Nanobody substitutions against a Vibrio HigA antitoxin

The target was a HigA family addiction module antitoxin from Vibrio. The site was a largely helical surface, with an adjoining loop, that mixed hydrophobic and polar side chains. No experiments informed this work: all structures and binding outcomes were computational predictions.

Target sequence: MIAWGSSERSNQNARTKHEPVGVGTILKTEFLDSLSISESKLASALGIDKSVVDGLISGDITITPLMAAKLAIALGTTPDFWLNIQHAVDIWQSHRAIETIQQSITPLVTQR

Starting nanobody (VHH) sequence: DVQLVESGGGLVQPGGSLRLSCAASGFTFSLKAMGWFRQAPGKEREFIGAIYFIPDTTYYAVSEKGRFTISRDNSKNTLYLQMNSLRPEDTAVYYCAARTSLVGLPDNPRNYDYWGQGTLVTVSS

Predicted structure:
């Protein structure tokens, strides 16, 4: 019997080591593939170019609040669902960025 | 092939607190989210909140924000509902539910594939 969470998060603080699953992956695997909806069909439903859908899936285009609302209407979610996925990625990326750029930024607030 | 068993219900005085547990067993690796619903006598089943595992995020019904907290223990396949400042109108049978798909809103009971038997919470002096 596989314990809930142990197969996905077992013994790891991997959130800090590995980027969380992004909007594009969830959109493609959990919605489009699962529901047999093509990228072209989604683009038509949203009133946007297919290249925008392709960019969302690849991660080249970052979801906006308007796009989250469109996806929510089309796919039967809340806008919060999509924005929360992106927020987890943003937090992770920000902490990784700090590790990279810390020496190039002058602190204006004294920290102890 | 997933079983959910709630526990922790009982009689509590107004203003009190109670913590419900839901133990999940079986093929739990297929689960995408788990949540709590309740049903008071003569009323429809009401969404309380759900934890989604991707992203690891909790969604609450607007009306329950602030008094109820949902948490989980990944090592024990257990979902919790902490209820504080309880009122007589919180009297209901509380249900744990689980879902295998992310498709569909969190507050629609039809989107949940597995349900527990329920545990009764009575808030009365």
């Amino acid at each position: 019997m596989i314990a809930w969470g142990s197969s996905e998060r077992s013994n790891q603080n991997a959130r800090t080591k590995h980027e969380p699953v992004g909007v594009g992956t969830i959109l493609k695997t959990e919605f489009l593939d699962s529901l047999s909806i093509s990228e072209s069909k989604l683009a038509s439903a949203l009133g946007i170019d297919k290249s925008v859908v392709d960019g969302l899936i690849s991660g080249d285009i970052t979801i906006t609040p308007l796009m989250a609302a469109k996806l929510a209407i089309a796919l039967g979610t809340t806008p919060d669902f999509w924005l929360n996925i992106q927020h987890a990625v943003d937090i992770w990326q920000s902490h990784r960025a700090i590790e990279t750029i810390q020496q190039s930024i002058t602190p204006l607030v004294t920290q102890r | 092939d997933v079983q959910l068993v709630e526990s922790g219900g009982g009689l509590v005085q107004p203003g009190g607190s109670l913590r419900l547990s839901c133990a999940a067993s079986g093929f739990t690796f297929s689960l995408k989210a788990m949540g709590w619903f309740r049903q008071a006598p003569g009323k429809e089943r009401e969404f309380i909140g759900a934890i989604y595992f991707i992203p690891d995020t909790t969604y609450y019904a607007v009306s329950e924000k602030g008094r109820f907290t949902i948490s989980r223990d990944n090592s024990k396949n257990t979902l919790y509902l902490q209820m504080n400042s309880l009122r007589p109108e919180d009297t209901a049978v509380y249900y744990c539910a689980a879902r295998t798909s992310l498709v569909g809103l969190p507050d629609n009971p039809r989107n949940y594939d597995y349900w527990g038997q329920g545990t009764l919470v009575t808030v009365s002096s």

Residues were numbered sequentially along each chain, without an antibody numbering scheme. In the starting model, Lys32 in the binder's CDR1 formed a salt bridge with target Glu30. In CDR2, Tyr52 lay against target Phe81, Ile54 met target Ile26, and Tyr59 hydrogen-bonded to target Asn84. In CDR3, Leu102 and Val103 covered the patch around target Phe31, while Leu105 reached the target loop at Gly76 and Thr77. This sequence was the first working design, and each variant was made from and compared with the working design of the time.

1. Changing phenylalanine 29 to aspartate and proline 55 to alanine improved predicted binding, and both were carried forward. Position 29 in CDR1 had no stable target contact either way. In CDR2, Pro55 had rested on target Asn84 and Ile85, which Ala55 only grazed. The pose shifted, bringing binder Ile54 against target Ile85 and giving binder Gly104 a backbone hydrogen bond with target Gly76. Removing the rigid proline may have let the loop settle, although neither substitution was tested alone.

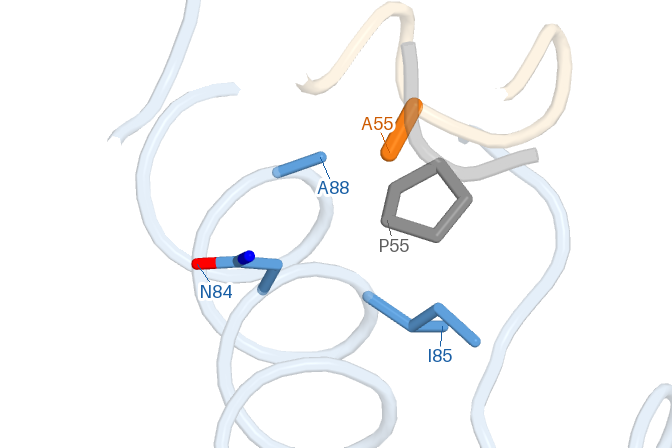
Proline 55 (gray) to alanine (orange), with target Asn84, Ile85 and Ala88 in blue and the old binder laid onto the new pose. The close-ups each come from a single predicted structure, whose polar contacts are dashed; some don't hold up in repeat predictions, and the text doesn't count them.

2. With aspartate 56 to tyrosine and proline 106 to asparagine, the variant came out far behind in the prediction. Asp56 in CDR2 had leaned on target Arg9, and Pro106 in CDR3 had brushed target Thr78; neither replacement held a contact. The shifted binder lost both interactions gained in variant 1, along with its hydrogen bond to target Asn84.

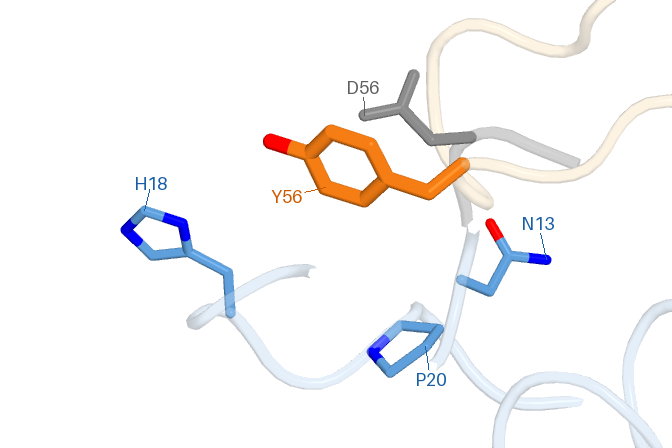
Aspartate 56 to tyrosine, with target Asn13, His18 and Pro20 and the old binder laid onto the new pose.

3. Pairing aspartate 56 to tyrosine with valine 103 to methionine sharply reduced predicted binding. Met103 kept valine's contacts with target Phe31 and Leu35, whereas Tyr56 gave up target Arg9 for a glancing contact with target Gln12. The tyrosine shared with variant 2 suggested that a bulky ring suited position 56 poorly.

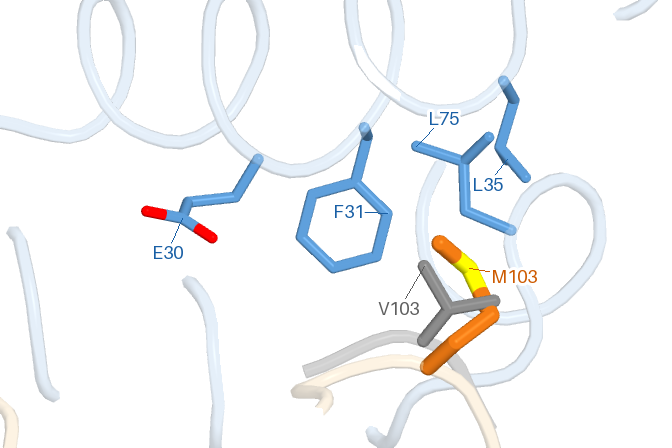
Valine 103 to methionine, beside target Glu30, Phe31, Leu35 and Leu75.

4. The variant with isoleucine 54 to valine and leucine 102 to tyrosine outperformed the working design in silico and replaced it. The shorter Val54 kept target Ile26 and Ile85 and exchanged target Val21 for Phe81. Tyr102 met target Glu30, Phe31 and Phe81, as leucine had. An aromatic ring plausibly fitted the two phenylalanines better, but its contribution could not be separated from valine's.

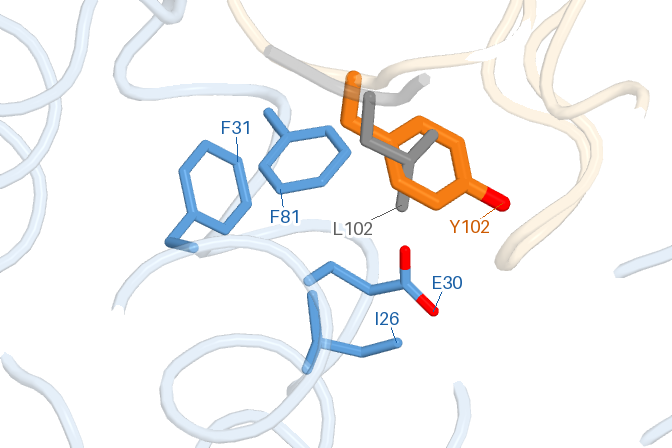
Leucine 102 to tyrosine, among target Ile26, Glu30, Phe31 and Phe81.

5. After threonine 57 to asparagine and tyrosine 102 to isoleucine, the modelled interaction got much weaker. Asn57 in CDR2 retained a hydrogen bond to target Asn84 and added one to the backbone of target Phe81, and Ile102 kept tyrosine's neighbours. However, binder Tyr52 left target Phe81 and binder Gly104 lost its bond to target Gly76, losses that may have outweighed the gain.

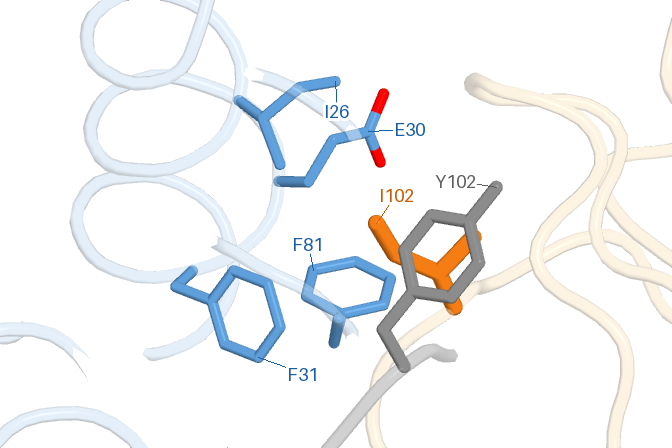
Tyrosine 102 to isoleucine, with target Ile26, Glu30, Phe31 and Phe81.

6. Substituting alanine 55 to glycine and tyrosine 102 to leucine decreased predicted affinity. Ala55 had by now settled against target Asn84 and Ile85, but Gly55 only skimmed target Ala88. Leu102 added target Ile26, and the shifted binder picked up target Trp4 and Gly5. These additions apparently did not make up for the missing methyl group and aromatic ring.

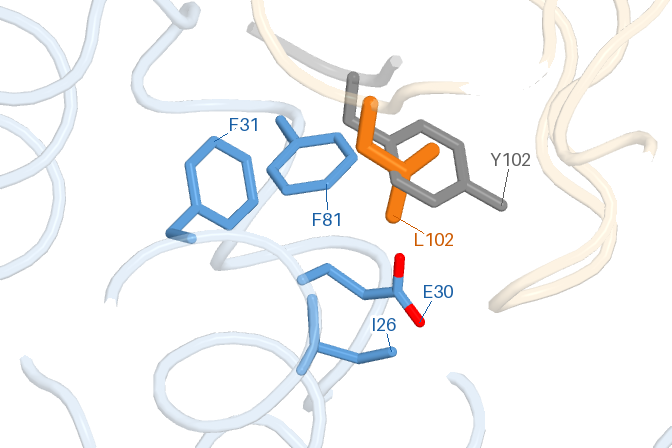
Tyrosine 102 to leucine, with target Ile26, Glu30, Phe31 and Phe81.

7. Methionine 34 to isoleucine with aspartate 56 to asparagine came out ahead in the prediction and became the working design. Position 34 in CDR1 made no lasting target contact before or after. As the pose shifted, position 56 traded a backbone hydrogen bond to target Ser7 for light contact with target Arg9 and Asn13. The contacts did not explain the improvement.

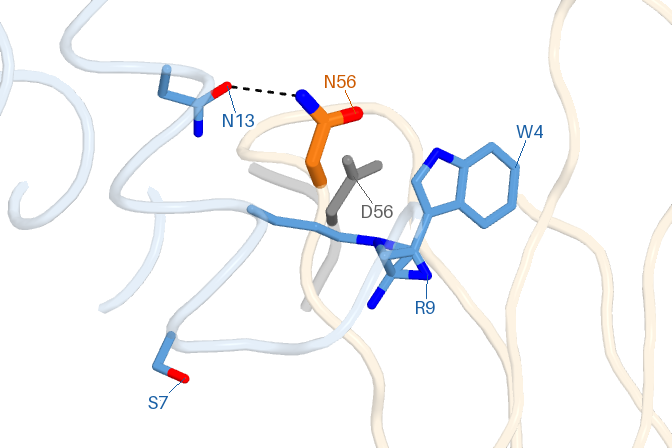
Aspartate 56 to asparagine, near target Trp4, Ser7, Arg9 and Asn13.

8. Valine 54 to isoleucine together with alanine 55 to asparagine greatly reduced predicted binding. Ile54 regained target Val21 but lost target Phe81. Asn55 kept a backbone hydrogen bond to target Asn13 and added a bond to the backbone of target Val21, while moving from target Ile85 to Ala88. The larger pair may have pushed CDR2 away from its hydrophobic seat.

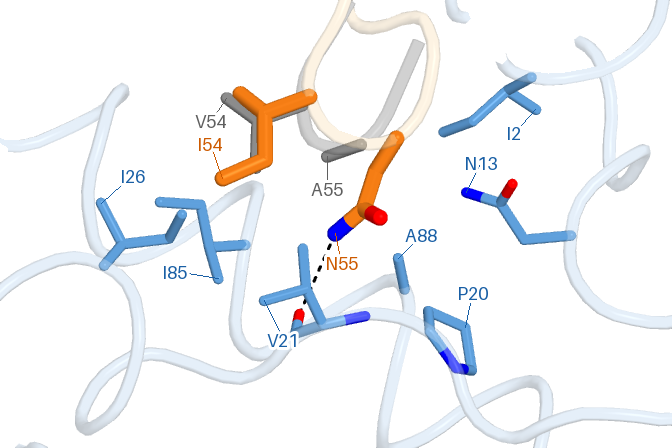
Valine 54 to isoleucine and alanine 55 to asparagine, with target residues including Asn13, Val21, Ile26, Ile85 and Ala88.

9. The variant carrying isoleucine 51 to tyrosine and valine 54 to glutamine underperformed badly in silico. It could not be placed reliably on the target, so its contacts were unknown. Polar glutamine was probably a poor match for valine's partners, target Ile26, Phe81 and Ile85. Ile51 had no stable target contact, but a ring there could have disturbed CDR2.

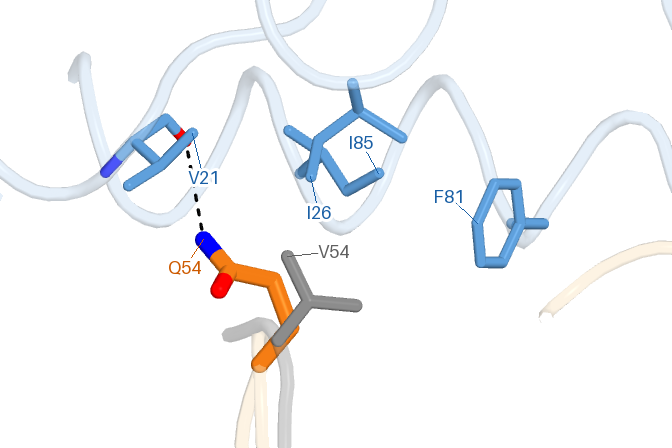
Valine 54 to glutamine, with target Val21, Ile26, Phe81 and Ile85.

10. With tyrosine 102 to glycine and leucine 105 to isoleucine, predicted affinity decreased steeply. Again no dependable pose emerged. Glycine removed the side chain that had covered target Glu30, Phe31 and Phe81, a likely cost, though altered branching at position 105 beside target Thr77 may also have mattered.

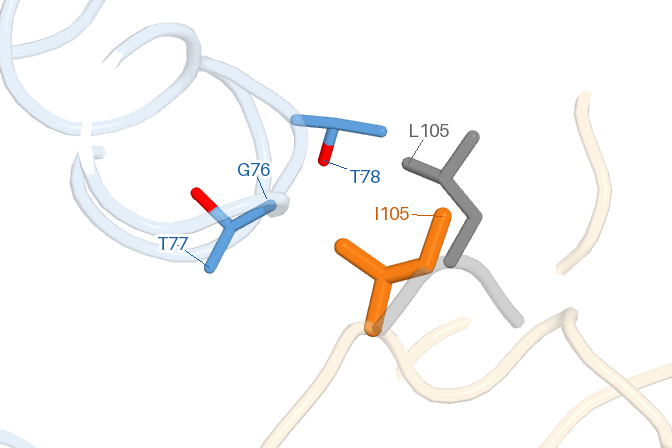
Leucine 105 to isoleucine, with target Gly76, Thr77 and Thr78.

11. Tyrosine 52 to alanine plus phenylalanine 53 to valine made the modelled interaction far weaker. The binder's placement became uncertain. Tyr52 had lain against target Phe81 while Phe53 had no consistent partner, so loss of the tyrosine ring was the more direct, though unproven, explanation.

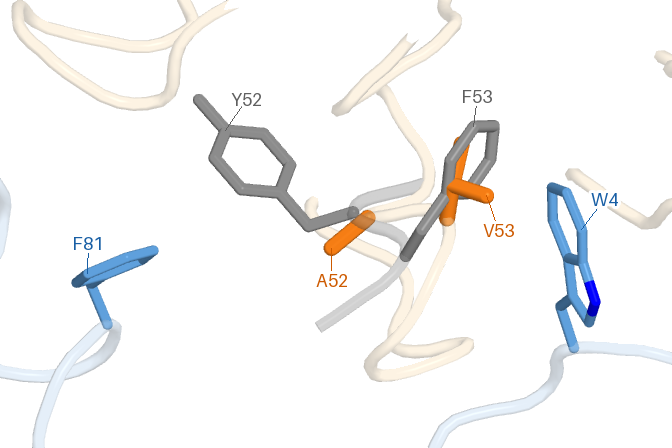
Tyrosine 52 to alanine and phenylalanine 53 to valine, laid onto the earlier design's pose beside target Trp4 and Phe81.

12. Changing phenylalanine 53 to tryptophan and tyrosine 102 to phenylalanine left the variant far behind in the prediction. Trp53 found no stable contact, and Phe102 kept target Glu30, Phe31 and Phe81. Binder Tyr59 switched its hydrogen bond from target Asn84 to Thr78. The missing hydroxyl or the bulkier tryptophan could have contributed, but the contacts did not account for so large a drop.

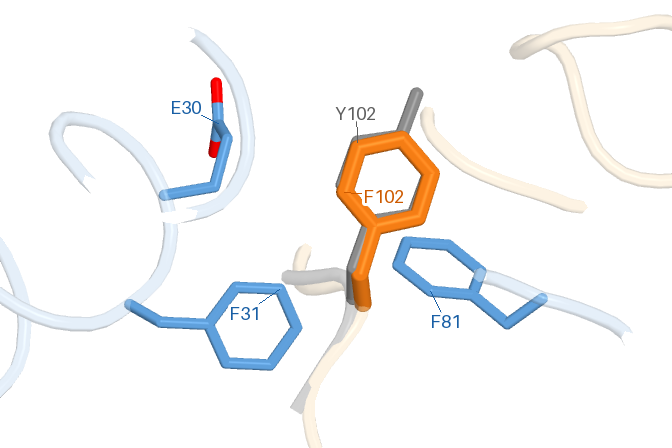
Tyrosine 102 to phenylalanine, beside target Glu30, Phe31 and Phe81.

13. Tyrosine 102 to leucine combined with leucine 105 to phenylalanine reduced predicted binding. Leu102 added target Ile26, and Phe105 spread from target Thr77 onto Gly76 and Thr78. In the shifted pose, binder Gly104 lost its backbone bond and binder Pro106 left target Thr78, suggesting that broader side-chain contact came at the expense of CDR3's alignment.

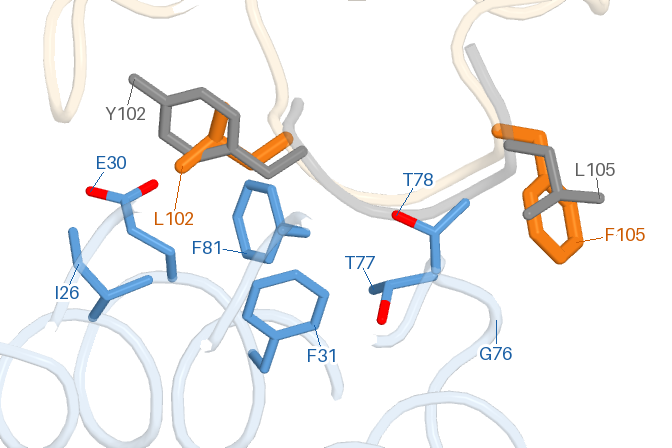
Tyrosine 102 to leucine and leucine 105 to phenylalanine, with target residues including Phe31, Gly76, Thr77, Thr78 and Phe81.

14. After isoleucine 51 to glutamine and phenylalanine 53 to methionine, predicted binding was essentially unchanged, and the working design was retained. Position 51 still had no regular target partner. The pose shifted and binder Met53 and Leu31 both reached target Trp4, with no evident net benefit.

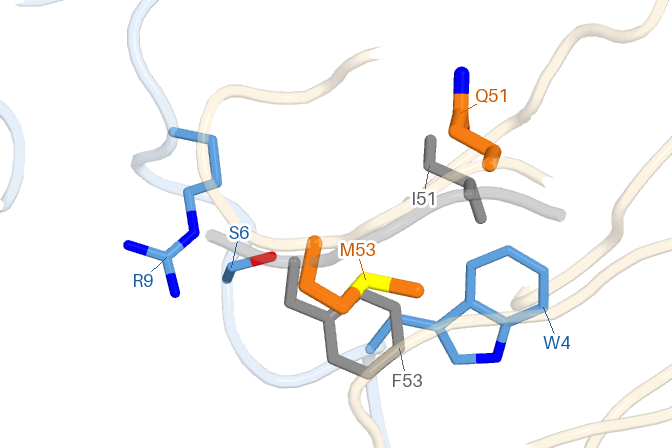
Isoleucine 51 to glutamine and phenylalanine 53 to methionine, with target Trp4, Ser6 and Arg9.

15. The variant with tyrosine 59 to arginine and leucine 105 to glycine strongly underperformed in silico. It adopted a different pose. Position 59 left target Asn84 to hydrogen-bond with target Ser34 and the Glu30 backbone, lying against target Phe31 and Leu35. Gly105 bonded through its backbone to target Glu30, whereas leucine had covered target Thr77. The original pair probably helped set the binder's orientation.

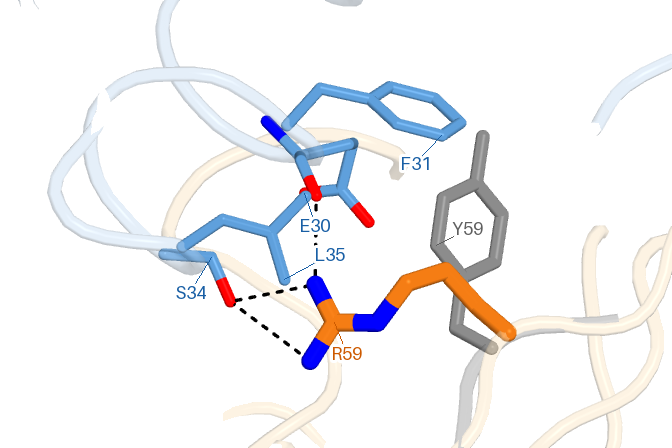
Tyrosine 59 to arginine, with target Glu30, Phe31, Ser34 and Leu35 and the old binder laid onto the new pose.

16. Tyrosine 102 to leucine with glycine 104 to histidine greatly decreased predicted affinity. Leu102 again added target Ile26, but His104 merely brushed target Gly76, without glycine's backbone bond. Binder Val54 also lost target Phe81, and binder Pro106 lost target Thr78. This close approach to the target loop may have left little room for a side chain at 104.

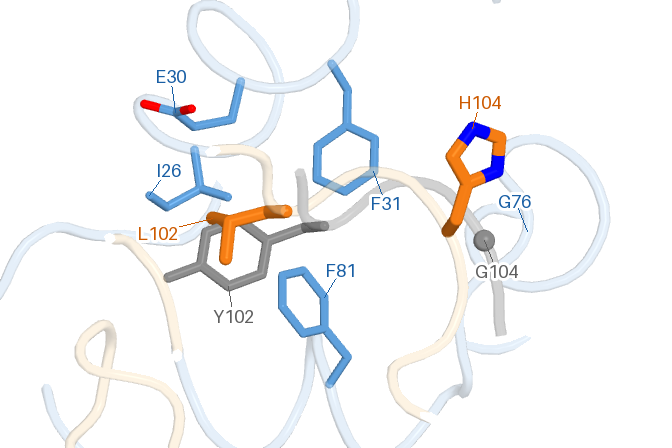
Tyrosine 102 to leucine and glycine 104 to histidine, with target Ile26, Glu30, Phe31, Gly76 and Phe81.

17. Phenylalanine 53 to glutamine with threonine 57 to phenylalanine came out about level in the prediction and was not carried forward. Gln53 lay along target Ile2, Ala3 and Trp4, hydrogen-bonding to the Ile2 backbone. Phe57 kept target Asn84 and added target Phe81. Binder Tyr59 exchanged its bond to target Asn84 for bonds to target Thr78 and the Phe81 backbone, so gains and losses may have cancelled.

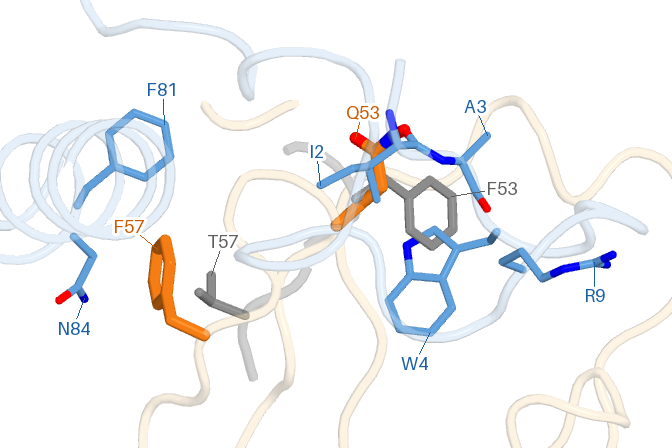
Phenylalanine 53 to glutamine and threonine 57 to phenylalanine, with target residues including Ile2, Trp4, Phe81 and Asn84.

The best design overall was variant 7, which had a confidently modelled interface and far outperformed the starting nanobody in silico. It differed from the start by Asp29, Ile34, Val54, Ala55, Asn56 and Tyr102.

Final sequence: DVQLVESGGGLVQPGGSLRLSCAASGFTDSLKAIGWFRQAPGKEREFIGAIYFVANTTYYAVSEKGRFTISRDNSKNTLYLQMNSLRPEDTAVYYCAARTSYVGLPDNPRNYDYWGQGTLVTVSS

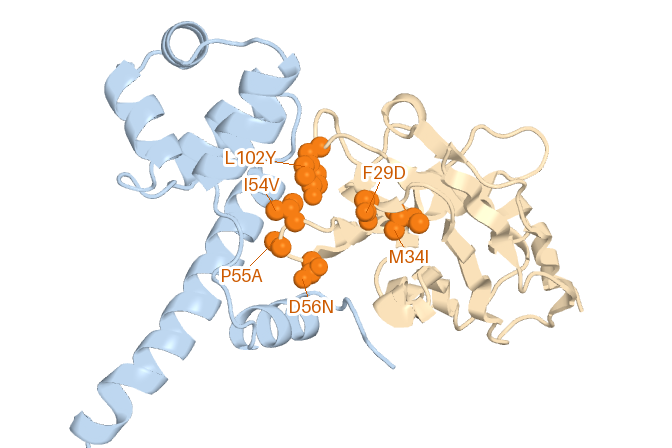
The final complex, with the target in pale blue, the binder in pale orange and side chains that differ from the start as orange spheres.

Because substitutions came in pairs, the preferences at single positions remained inferences. The predictions favored covering the target's hydrophobic patch of Ile26, Phe31, Leu35, Phe81 and Ile85 with tyrosines at binder positions 52 and 102 and compact nonpolar side chains at 54, 55 and 103. Around this core, the favored design paired binder Lys32 with target Glu30 and binder Thr57 and Tyr59 with target Asn84. Binder Gly104, Leu105 and Pro106 followed the target loop from Gly76 to Thr78, held by a backbone hydrogen bond.

The predictions disfavored every variant that replaced binder Tyr102, as well as those with a small residue at 52, a polar one at 54 or 55, tyrosine at 56, arginine at 59 or a bulky residue at 104. Extra contacts with the target's N-terminal residues brought no net predicted gain, so the models favored preserving the fit of CDR2 and CDR3 over extending the interface.